# Substitutions in a minibinder against an SRPBCC family protein

The starting design is a 73-residue minibinder that lays its first two helices across the β-strands of its target, an SRPBCC family protein. Every effect on binding described here, like every structure, is computed rather than measured.

Target sequence: MYVTDKAEIVIDASPEEIWDYVTDPVHWTASNPEEHYGLEYDTPDNRPREGATFQQREEVAGMYADLHGRFQYIDHPHVAVWTGTAYYPVLRGLVTVRIPEGGTIRLEETEDGTRMSHAVWMDFPNNRRGQLLKQLFTTVLDGKAKLYDHTNKELVFFKERIESTVHEPPIPTDEGP

Starting binder sequence: GKLTFTESVINLRDQMQERGVPSRDAARALLDVIFEAMEREISFKAAVKRIFRLYAKRIPKGSPLYKVLRRAA

In silico complex, binder last:
């Protein structure tokens, strides 16, 4: 049983420009600073790579979440797919709930710019406990609306920052060959 | 048993890689299945069936992608 959320936005920049911006963990963390506590990729340049693991500490529907994930597929600069397990300490840490989760980013060129789609899912166990957890999440915590607000804030931040950068050329960090 | 949504994503990705599906085609198909499942609130397997029906009209029947989607459907 899964719960999902998807947000989309059109950004006036190329897929490569968007990819470079959003895969910087500093920028990703800044995209929702109230709910993102940290993001680290286990790669030499701290950027996502296919097969690489990562850890994101964040807030999900008012709950602390420690997500340990892996990039299952990357088609640069258009697609990232990751899966993992989120660790939720509840009842002041006396109980830890473990939920399989995953997410995607898709960058599609359109006539109006690049459509950035960001989706996430939470995969509740197919048993009575999982049904209860899903019901508590969706009803008591208003979890579906909270997930949408979380992902939409990220996309709005990225649009605003990237489009500002495109209109004002950045100082290059790569001097070239 | 029955695969979870997360396990199904991993399994389809593995099947496409094993069969040599070109990266762009694999990425589009995987995301189309994920998004179809999410938008319709259906199982991953049901979403594969729907995506296969759409793709079957537009991709070569002998292609690795066709064969993977047909088998997974």
């Amino acid at each position: 049983m899964y719960v999902t959320d998807k947000a989309e936005i059109v950004i006036d920049a190329s897929p490569e420009e968007i990819w470079d911006y959003v895969t910087d963990p500093v920028h990703w963390t800044a995209s929702n600073p109230e709910e993102h506590y940290g993001l680290e990729y286990d790669t030499p340049d701290n950027r996502p790579r296919e097969g690489a693991t990562f850890q994101q500490r964040e807030e999900v529907a008012g709950m602390y979440a420690d997500l340990h994930g892996r990039f299952q597929y990357i088609d640069h600069p258009h697609v990232a797919v990751w899966t993992g397990t989120a660790y939720y300490p509840v009842l002041r840490g006396l109980v830890t709930v473990r939920i399989p989760e995953g997410g995607t980013i898709r960058l599609e060129e359109t006539e109006d710019g690049t459509r950035m789609s960001h989706a996430v899912w939470m995969d509740f166990p197919n048993n009575r406990r999982g049904q209860l957890l899903k019901q508590l999440f969706t009803t008591v915590l208003d979890g579906k609306a909270k997930l949408y607000d979380h992902t939409n804030k990220e996309l709005v931040f990225f649009k605003e920052r990237i489009e500002s950068t495109v209109h004002e050329p950045p100082i290059p960090t790569d001097e070239g060959p | 048993g029955k695969l979870t949504f997360t396990e199904s994503v991993i399994n389809l990705r593995d099947q496409m890689q094993e069969r040599g599906v070109p990266s762009r085609d694999a990425a589009r198909a995987l995301l189309d299945v994920i998004f179809e499942a999410m938008e319709r609130e259906i199982s991953f397997k049901a979403a594969v069936k729907r995506i296969f029906r759409l793709y079957a009209k537009r991709i070569p029947k002998g292609s690795p992608l066709y064969k993977v989607l047909r088998r997974a459907a």

On binder helix 1, Phe5, Thr6 and Val9 gather around target Trp121, while Arg13 reaches target Glu50, Gln72 and Tyr73. Helix 2 runs from target Tyr73 past target Arg106 toward target Tyr2, which the following loop also meets.

Each round alters the baseline, meaning the best design so far. Residues belong to the binder unless identified as the target's.

## 1. What does Ala27Val do in helix 2?

Ala27Val is predicted to be harmful. Alanine fits against target Tyr73, Asp75 and Val79, and valine loses the aspartate contact. Ser23 also gives up its backbone hydrogen bond to target Tyr73, suggesting that the branched side chain nudges the helix aside. Alanine stays.

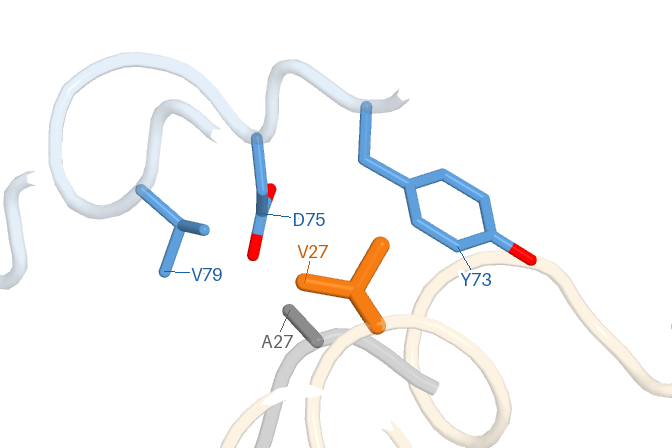
Ala27Val beside target Tyr73, Asp75 and Val79, with the old side chain gray, the new one orange and target residues blue. Only one of the repeated predictions is pictured each time, with dashes for its possible hydrogen bonds; some don't hold up in repeat predictions, and the text doesn't count them.

## 2. How does Phe5Val fare in helix 1?

The calculation strongly disfavors Phe5Val, so it is dropped. Valine still touches target Tyr2 and Trp121 and keeps the backbone hydrogen bond to target Asp123. It probably covers those aromatic neighbors less fully than a phenyl ring, though contacts shift elsewhere too.

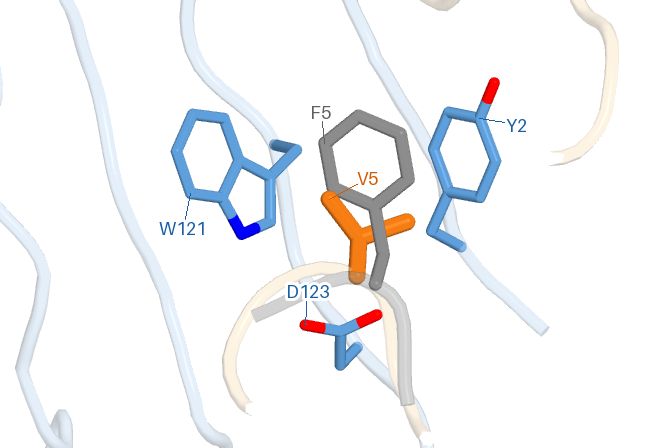
Phe5Val with target Tyr2, Trp121 and Asp123.

## 3. What happens with Val9Tyr?

Val9Tyr is predicted to be very harmful and is not kept. Valine rests on target Trp121, whereas tyrosine lies against target Gln72 and Val81. Neighboring Ile10 loses touch with target Gln72 and Thr83, as though the ring crowds this part of helix 1.

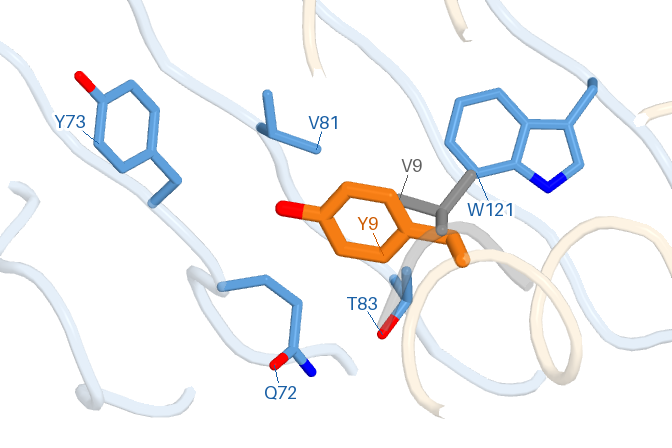
Val9Tyr among target Gln72, Val81, Thr83 and Trp121.

## 4. What is the effect of Ala37Met?

Ala37Met is heavily disfavored by the calculation. The alanine backbone in helix 2 hydrogen-bonds to target Tyr2, and methionine trades that bond for packing against the same residue. A small side chain may be what lets the backbone approach, and the baseline retains it.

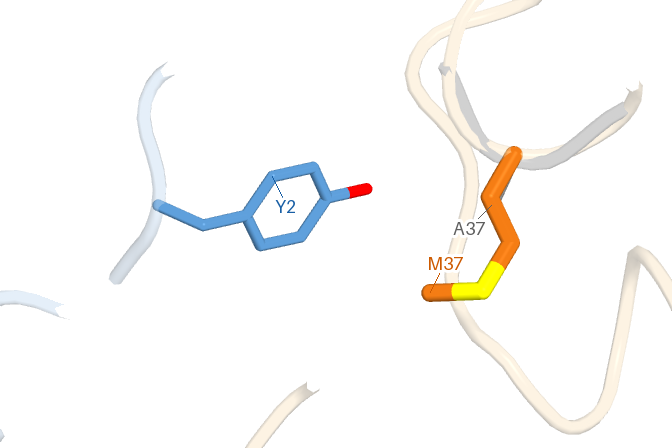
Ala37Met next to target Tyr2.

## 5. Does Glu41Ile matter in the loop?

Glu41Ile is predicted to be very harmful and is set aside. Either residue only grazes target Tyr2, so local contacts do not explain the result. Farther away, Arg24 gains a salt bridge to target Asp75, while Ser23 loses its backbone hydrogen bond to target Tyr73.

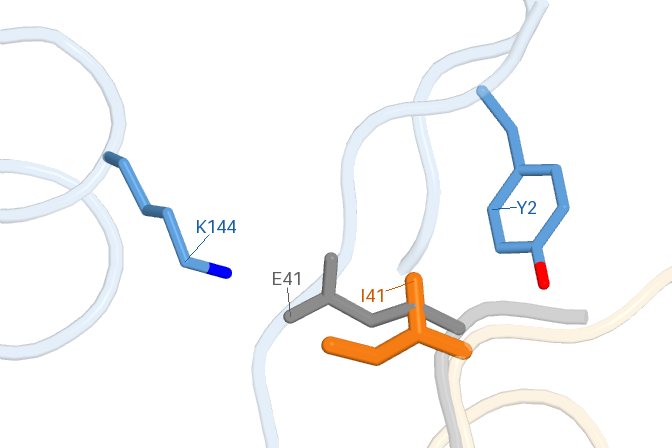
Glu41Ile with target Tyr2 and Lys144.

## 6. What comes of combining Phe5Trp, Ala37Val, Met38Leu and Glu39Asp?

The calculation strongly disfavors this set, and none of it is kept. In the baseline, Phe5 and Ala37 meet target Tyr2, Met38 lies on target Thr4, Ala119 and Trp121, and Glu39 pairs with target Lys6. The variant cannot be placed reliably on the target, so its contacts are unknown, and no single substitution can be blamed.

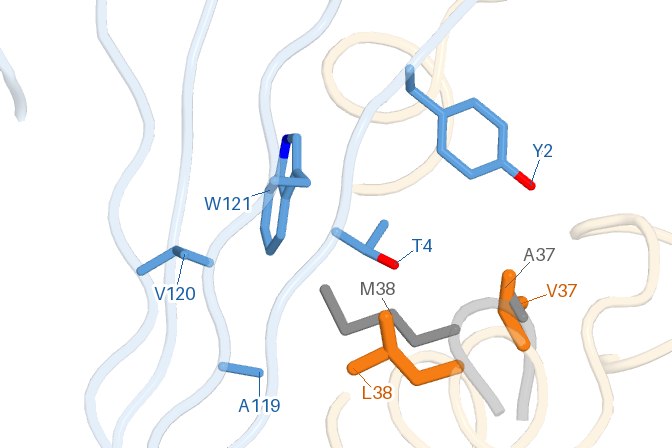
Met38Leu and Ala37Val with target Tyr2, Thr4, Ala119 and Trp121.

## 7. How does Arg13Tyr play out?

Arg13Tyr is predicted to be highly harmful, so arginine remains. Tyrosine preserves the packing with target Gln72 and Tyr73 and the hydrogen bond to that glutamine's backbone. However, the salt bridge to target Glu50 becomes a hydrogen bond, and the lost positive charge may account for part of the cost.

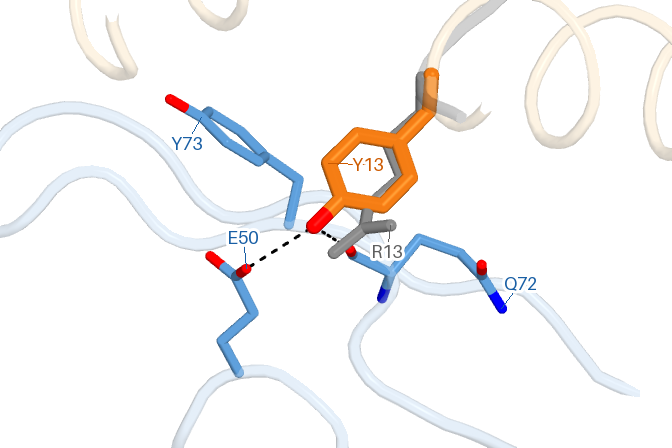
Arg13Tyr beside target Glu50, Gln72 and Tyr73.

## 8. What about Arg24Tyr?

Arg24Tyr is disfavored by the calculation and left behind. Old and new side chains alike only brush target Tyr73 and Asp75 from helix 2. Arginine might offer longer-range attraction to the aspartate, but the contacts show no clear cause.

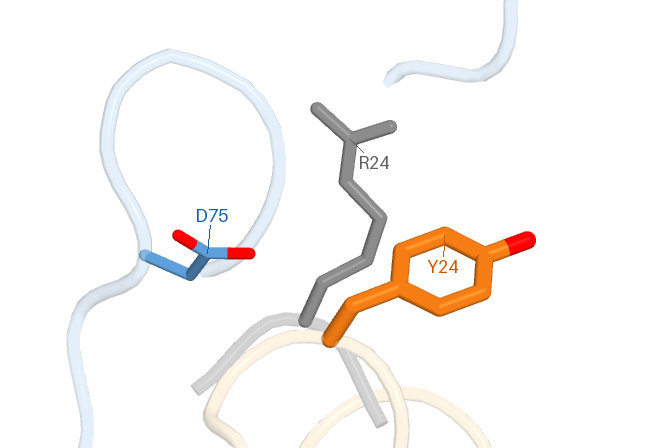
Arg24Tyr near target Asp75.

## 9. What do Phe5Arg, Thr6Glu, Ala26Ser and Glu39Ala do together?

Together they are predicted to be very harmful, and the baseline stands. No dependable bound arrangement emerges. The set puts a charge in place of the Phe5 ring, brings an acid to where Thr6 hydrogen-bonds with target Asp123, and removes the charge that pairs with target Lys6. Any of these could contribute, as could the change at Ala26, which scarcely reaches target Tyr73.

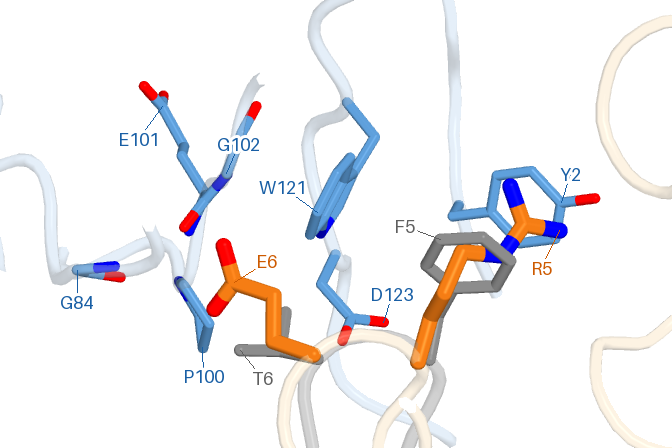
Thr6Glu and Phe5Arg, overlaid on the baseline's pose, with target Tyr2, Pro100, Trp121 and Asp123.

## 10. Where does Phe35Asp lead?

Phe35Asp is predicted to be helpful and enters the baseline. Phenylalanine on helix 2 spreads over target Lys6, Arg106, Ser117 and Ala119, while aspartate forms a salt bridge to that arginine. An acid plausibly suits this positively charged patch better than a nonpolar ring, even though Glu39 loses its salt bridge to target Lys6 in this model.

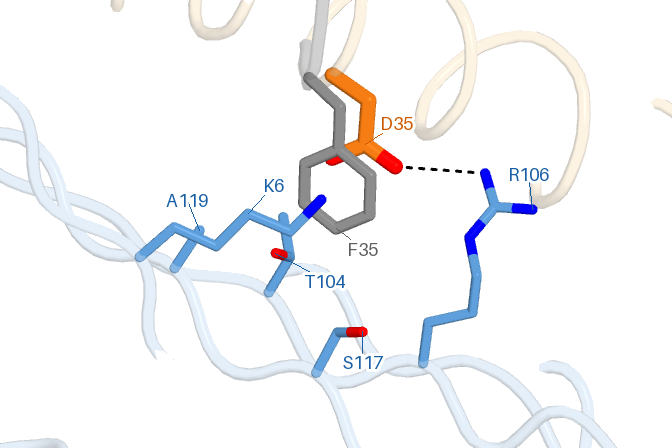
Phe35Asp among target Lys6, Arg106, Ser117 and Ala119.

## 11. What does Arg13Leu change?

The calculation disfavors Arg13Leu, and arginine again stays. In the current baseline it hydrogen-bonds to target Gln72, including the backbone. Leucine keeps the packing against target Gln72 and Tyr73, but its side chain cannot form hydrogen bonds, which likely explains the setback.

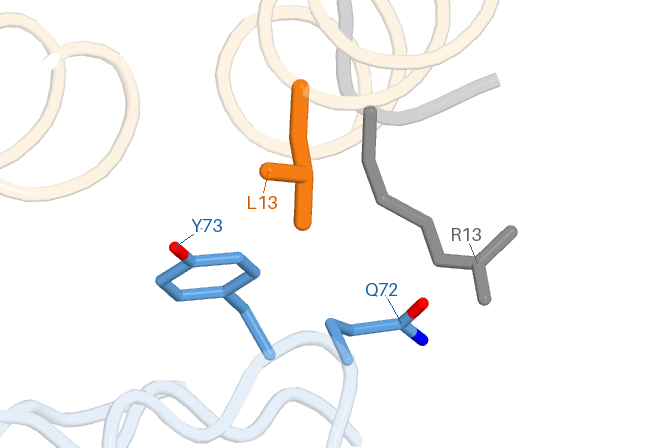
Arg13Leu with target Gln72 and Tyr73.

## 12. How do Ile10Glu, Met16Leu, Arg19Tyr and Glu41Gly fare as a group?

The group is favored by the calculation and is carried forward whole. Glu10 keeps isoleucine's contact with target Thr83 and adds a hydrogen bond to it. Leu16 settles against target Tyr73, which methionine only skims. Position 19 has no lasting target contact before or after, and position 41 stays at the fringe of target Tyr2. The gain cannot be assigned to any one substitution.

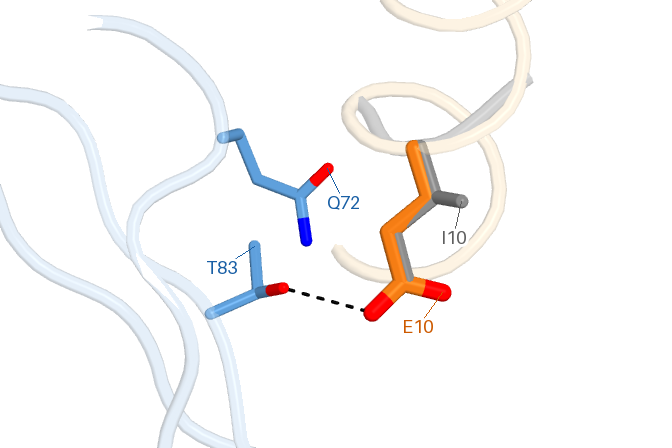
Ile10Glu beside target Gln72 and Thr83.

## 13. What follows from Glu10Met?

Glu10Met is predicted to be harmless but brings no clear gain, so glutamate stays. Methionine gives up the hydrogen bond to target Thr83 while touching both it and target Gln72. Either that bond contributes little or the added packing makes up for it.

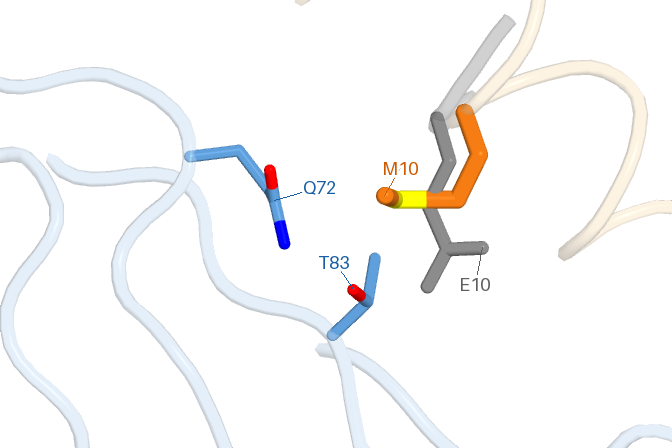
Glu10Met beside target Gln72 and Thr83.

## 14. What is the joint effect of Arg28Ser, Leu31Gln, Ile34Leu and Ala37Tyr?

These helix 2 substitutions are strongly disfavored by the calculation and discarded. Ser28 lacks arginine's salt bridge to target Asp75, Gln31 retains only target Arg106 among leucine's partners, and Leu34 leaves target Thr104. Tyr37 leans on target Met1 and Val3, and the backbone hydrogen bonds from positions 37 and 42 to target Tyr2 disappear. That echoes Ala37Met, though the individual effects cannot be separated.

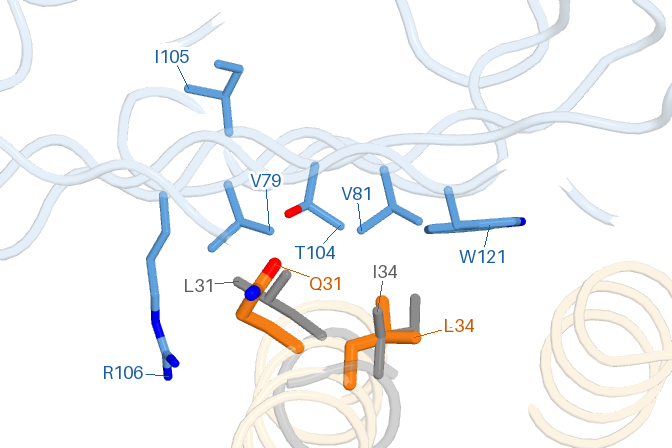
Leu31Gln and Ile34Leu with target Val79, Val81, Thr104, Arg106 and Trp121.

## 15. How does the design respond to Leu16Tyr?

Leu16Tyr is predicted to be harmful, so leucine is retained. Leucine rests against target Tyr73, but tyrosine finds no stable partner on the target, perhaps because its ring fits the spot poorly. The Ser23 hydrogen bond to target Glu50 and the Arg28 salt bridge to target Asp75 also vanish.

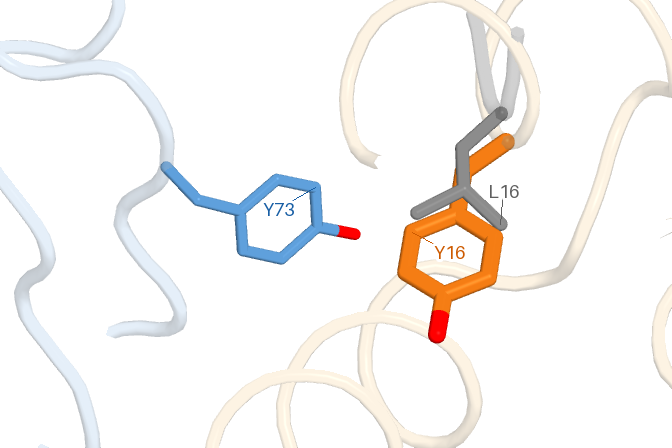
Leu16Tyr near target Tyr73.

## 16. What happens with Leu31Ala?

The calculation favors Leu31Ala, which joins the baseline. Leucine's packing against target Val79, Val81, Thr104 and Arg106 gives way to a backbone hydrogen bond with that arginine. Meanwhile Ala27 reaches target Asp75, Asp35 hydrogen-bonds to target Thr104, and Met38 meets target Val120. Less bulk may let helix 2 sit more snugly, although Leu30 leaves target Tyr73 and Asp35 loses a salt bridge to target Lys6.

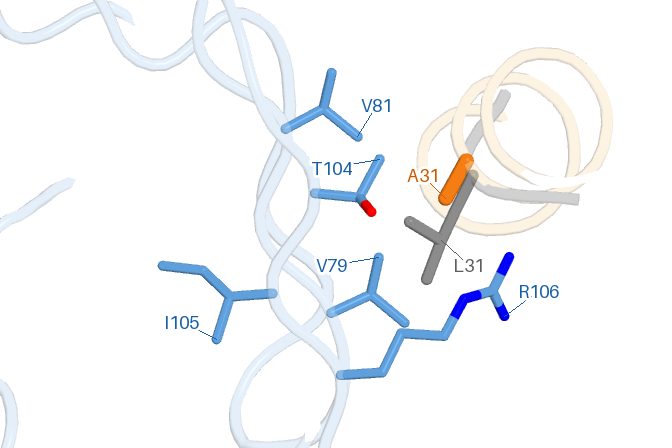
Leu31Ala among target Val79, Val81, Thr104 and Arg106.

## 17. What does Ile34Phe do one turn along?

Ile34Phe is predicted to be very harmful and is not adopted. The ring keeps isoleucine's contacts with target Thr104 and Trp121 and adds target Val81. Yet Met38 comes away from target Val120 and Trp121, and Glu10 loses its packing with target Thr83, suggesting that the extra bulk disturbs both helices.

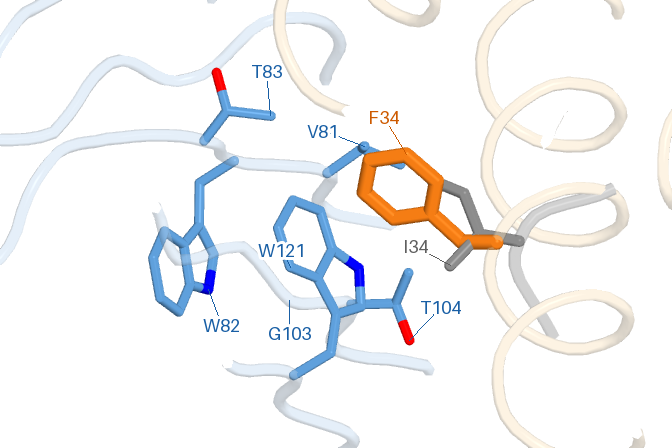
Ile34Phe with target Val81, Thr83, Thr104 and Trp121.

## 18. How does Leu16Ser turn out?

Leu16Ser is disfavored by the calculation, leaving the baseline unchanged. Serine still touches target Tyr73 but probably offers its ring too little nonpolar surface. Hydrogen bonds from Gln17, Ala31 and Asp35 to the target are also lost, although Asp35 regains its salt bridge to target Lys6.

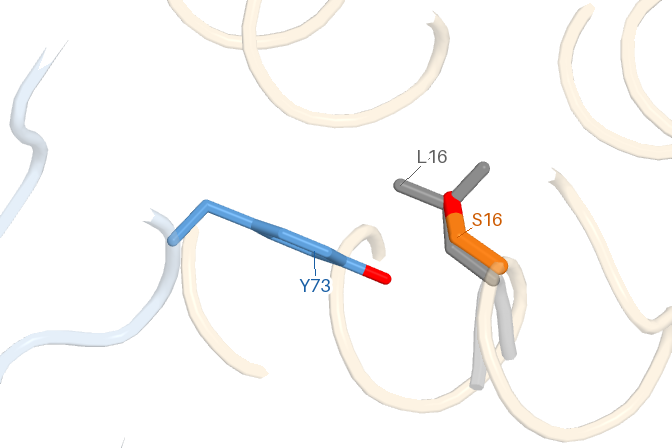
Leu16Ser next to target Tyr73.

## Which design comes out best?

The baseline from round 16 is the best overall, and the calculation favors it over the start by a large margin, with a confidently modelled interface. It carries Ile10Glu, Met16Leu, Arg19Tyr, Leu31Ala, Phe35Asp and Glu41Gly.

Final binder sequence: GKLTFTESVENLRDQLQEYGVPSRDAARALADVIDEAMERGISFKAAVKRIFRLYAKRIPKGSPLYKVLRRAA

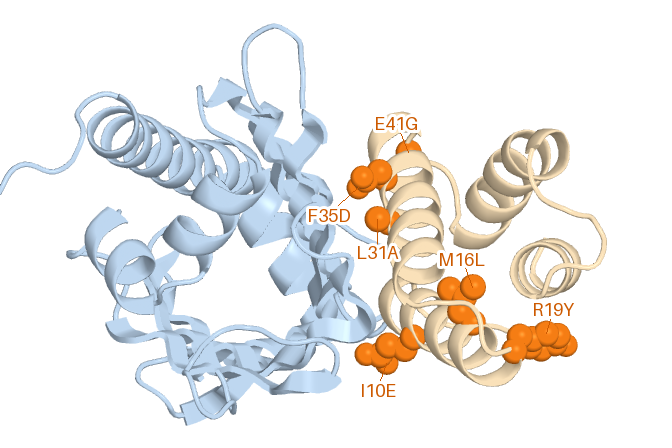
The whole final complex, with the target pale blue, the binder pale orange and side chains that differ from the start as orange spheres.

## What does this target want from a binder?

On helix 1, the predictions favor aromatic Phe5 and compact Val9 against target Trp121, with Thr6 supplying hydrogen bonds alongside. They prefer arginine to tyrosine or leucine at position 13, beside target Gln72, and leucine to tyrosine or serine at position 16, against target Tyr73. Position 10 accepts glutamate or methionine about equally.

On helix 2, they favor alanine at positions 27, 31 and 37, isoleucine over phenylalanine at 34, and an acid at 35 facing target Arg106. The final model also rests Met38 on target Trp121 and pairs Arg28, Asp32 and Glu39 with target Asp75, Arg106 and Lys6, respectively, though none of these binder positions is tested alone.

The predictions argue against added bulk at positions 9, 27, 34 and 37, and against disturbing the backbone hydrogen bonds to target Tyr2. Marginal positions also need care, as Arg24Tyr and Glu41Ile show. Overall, they favor small side chains where helix 2 approaches the strands, with complementary charges beside them.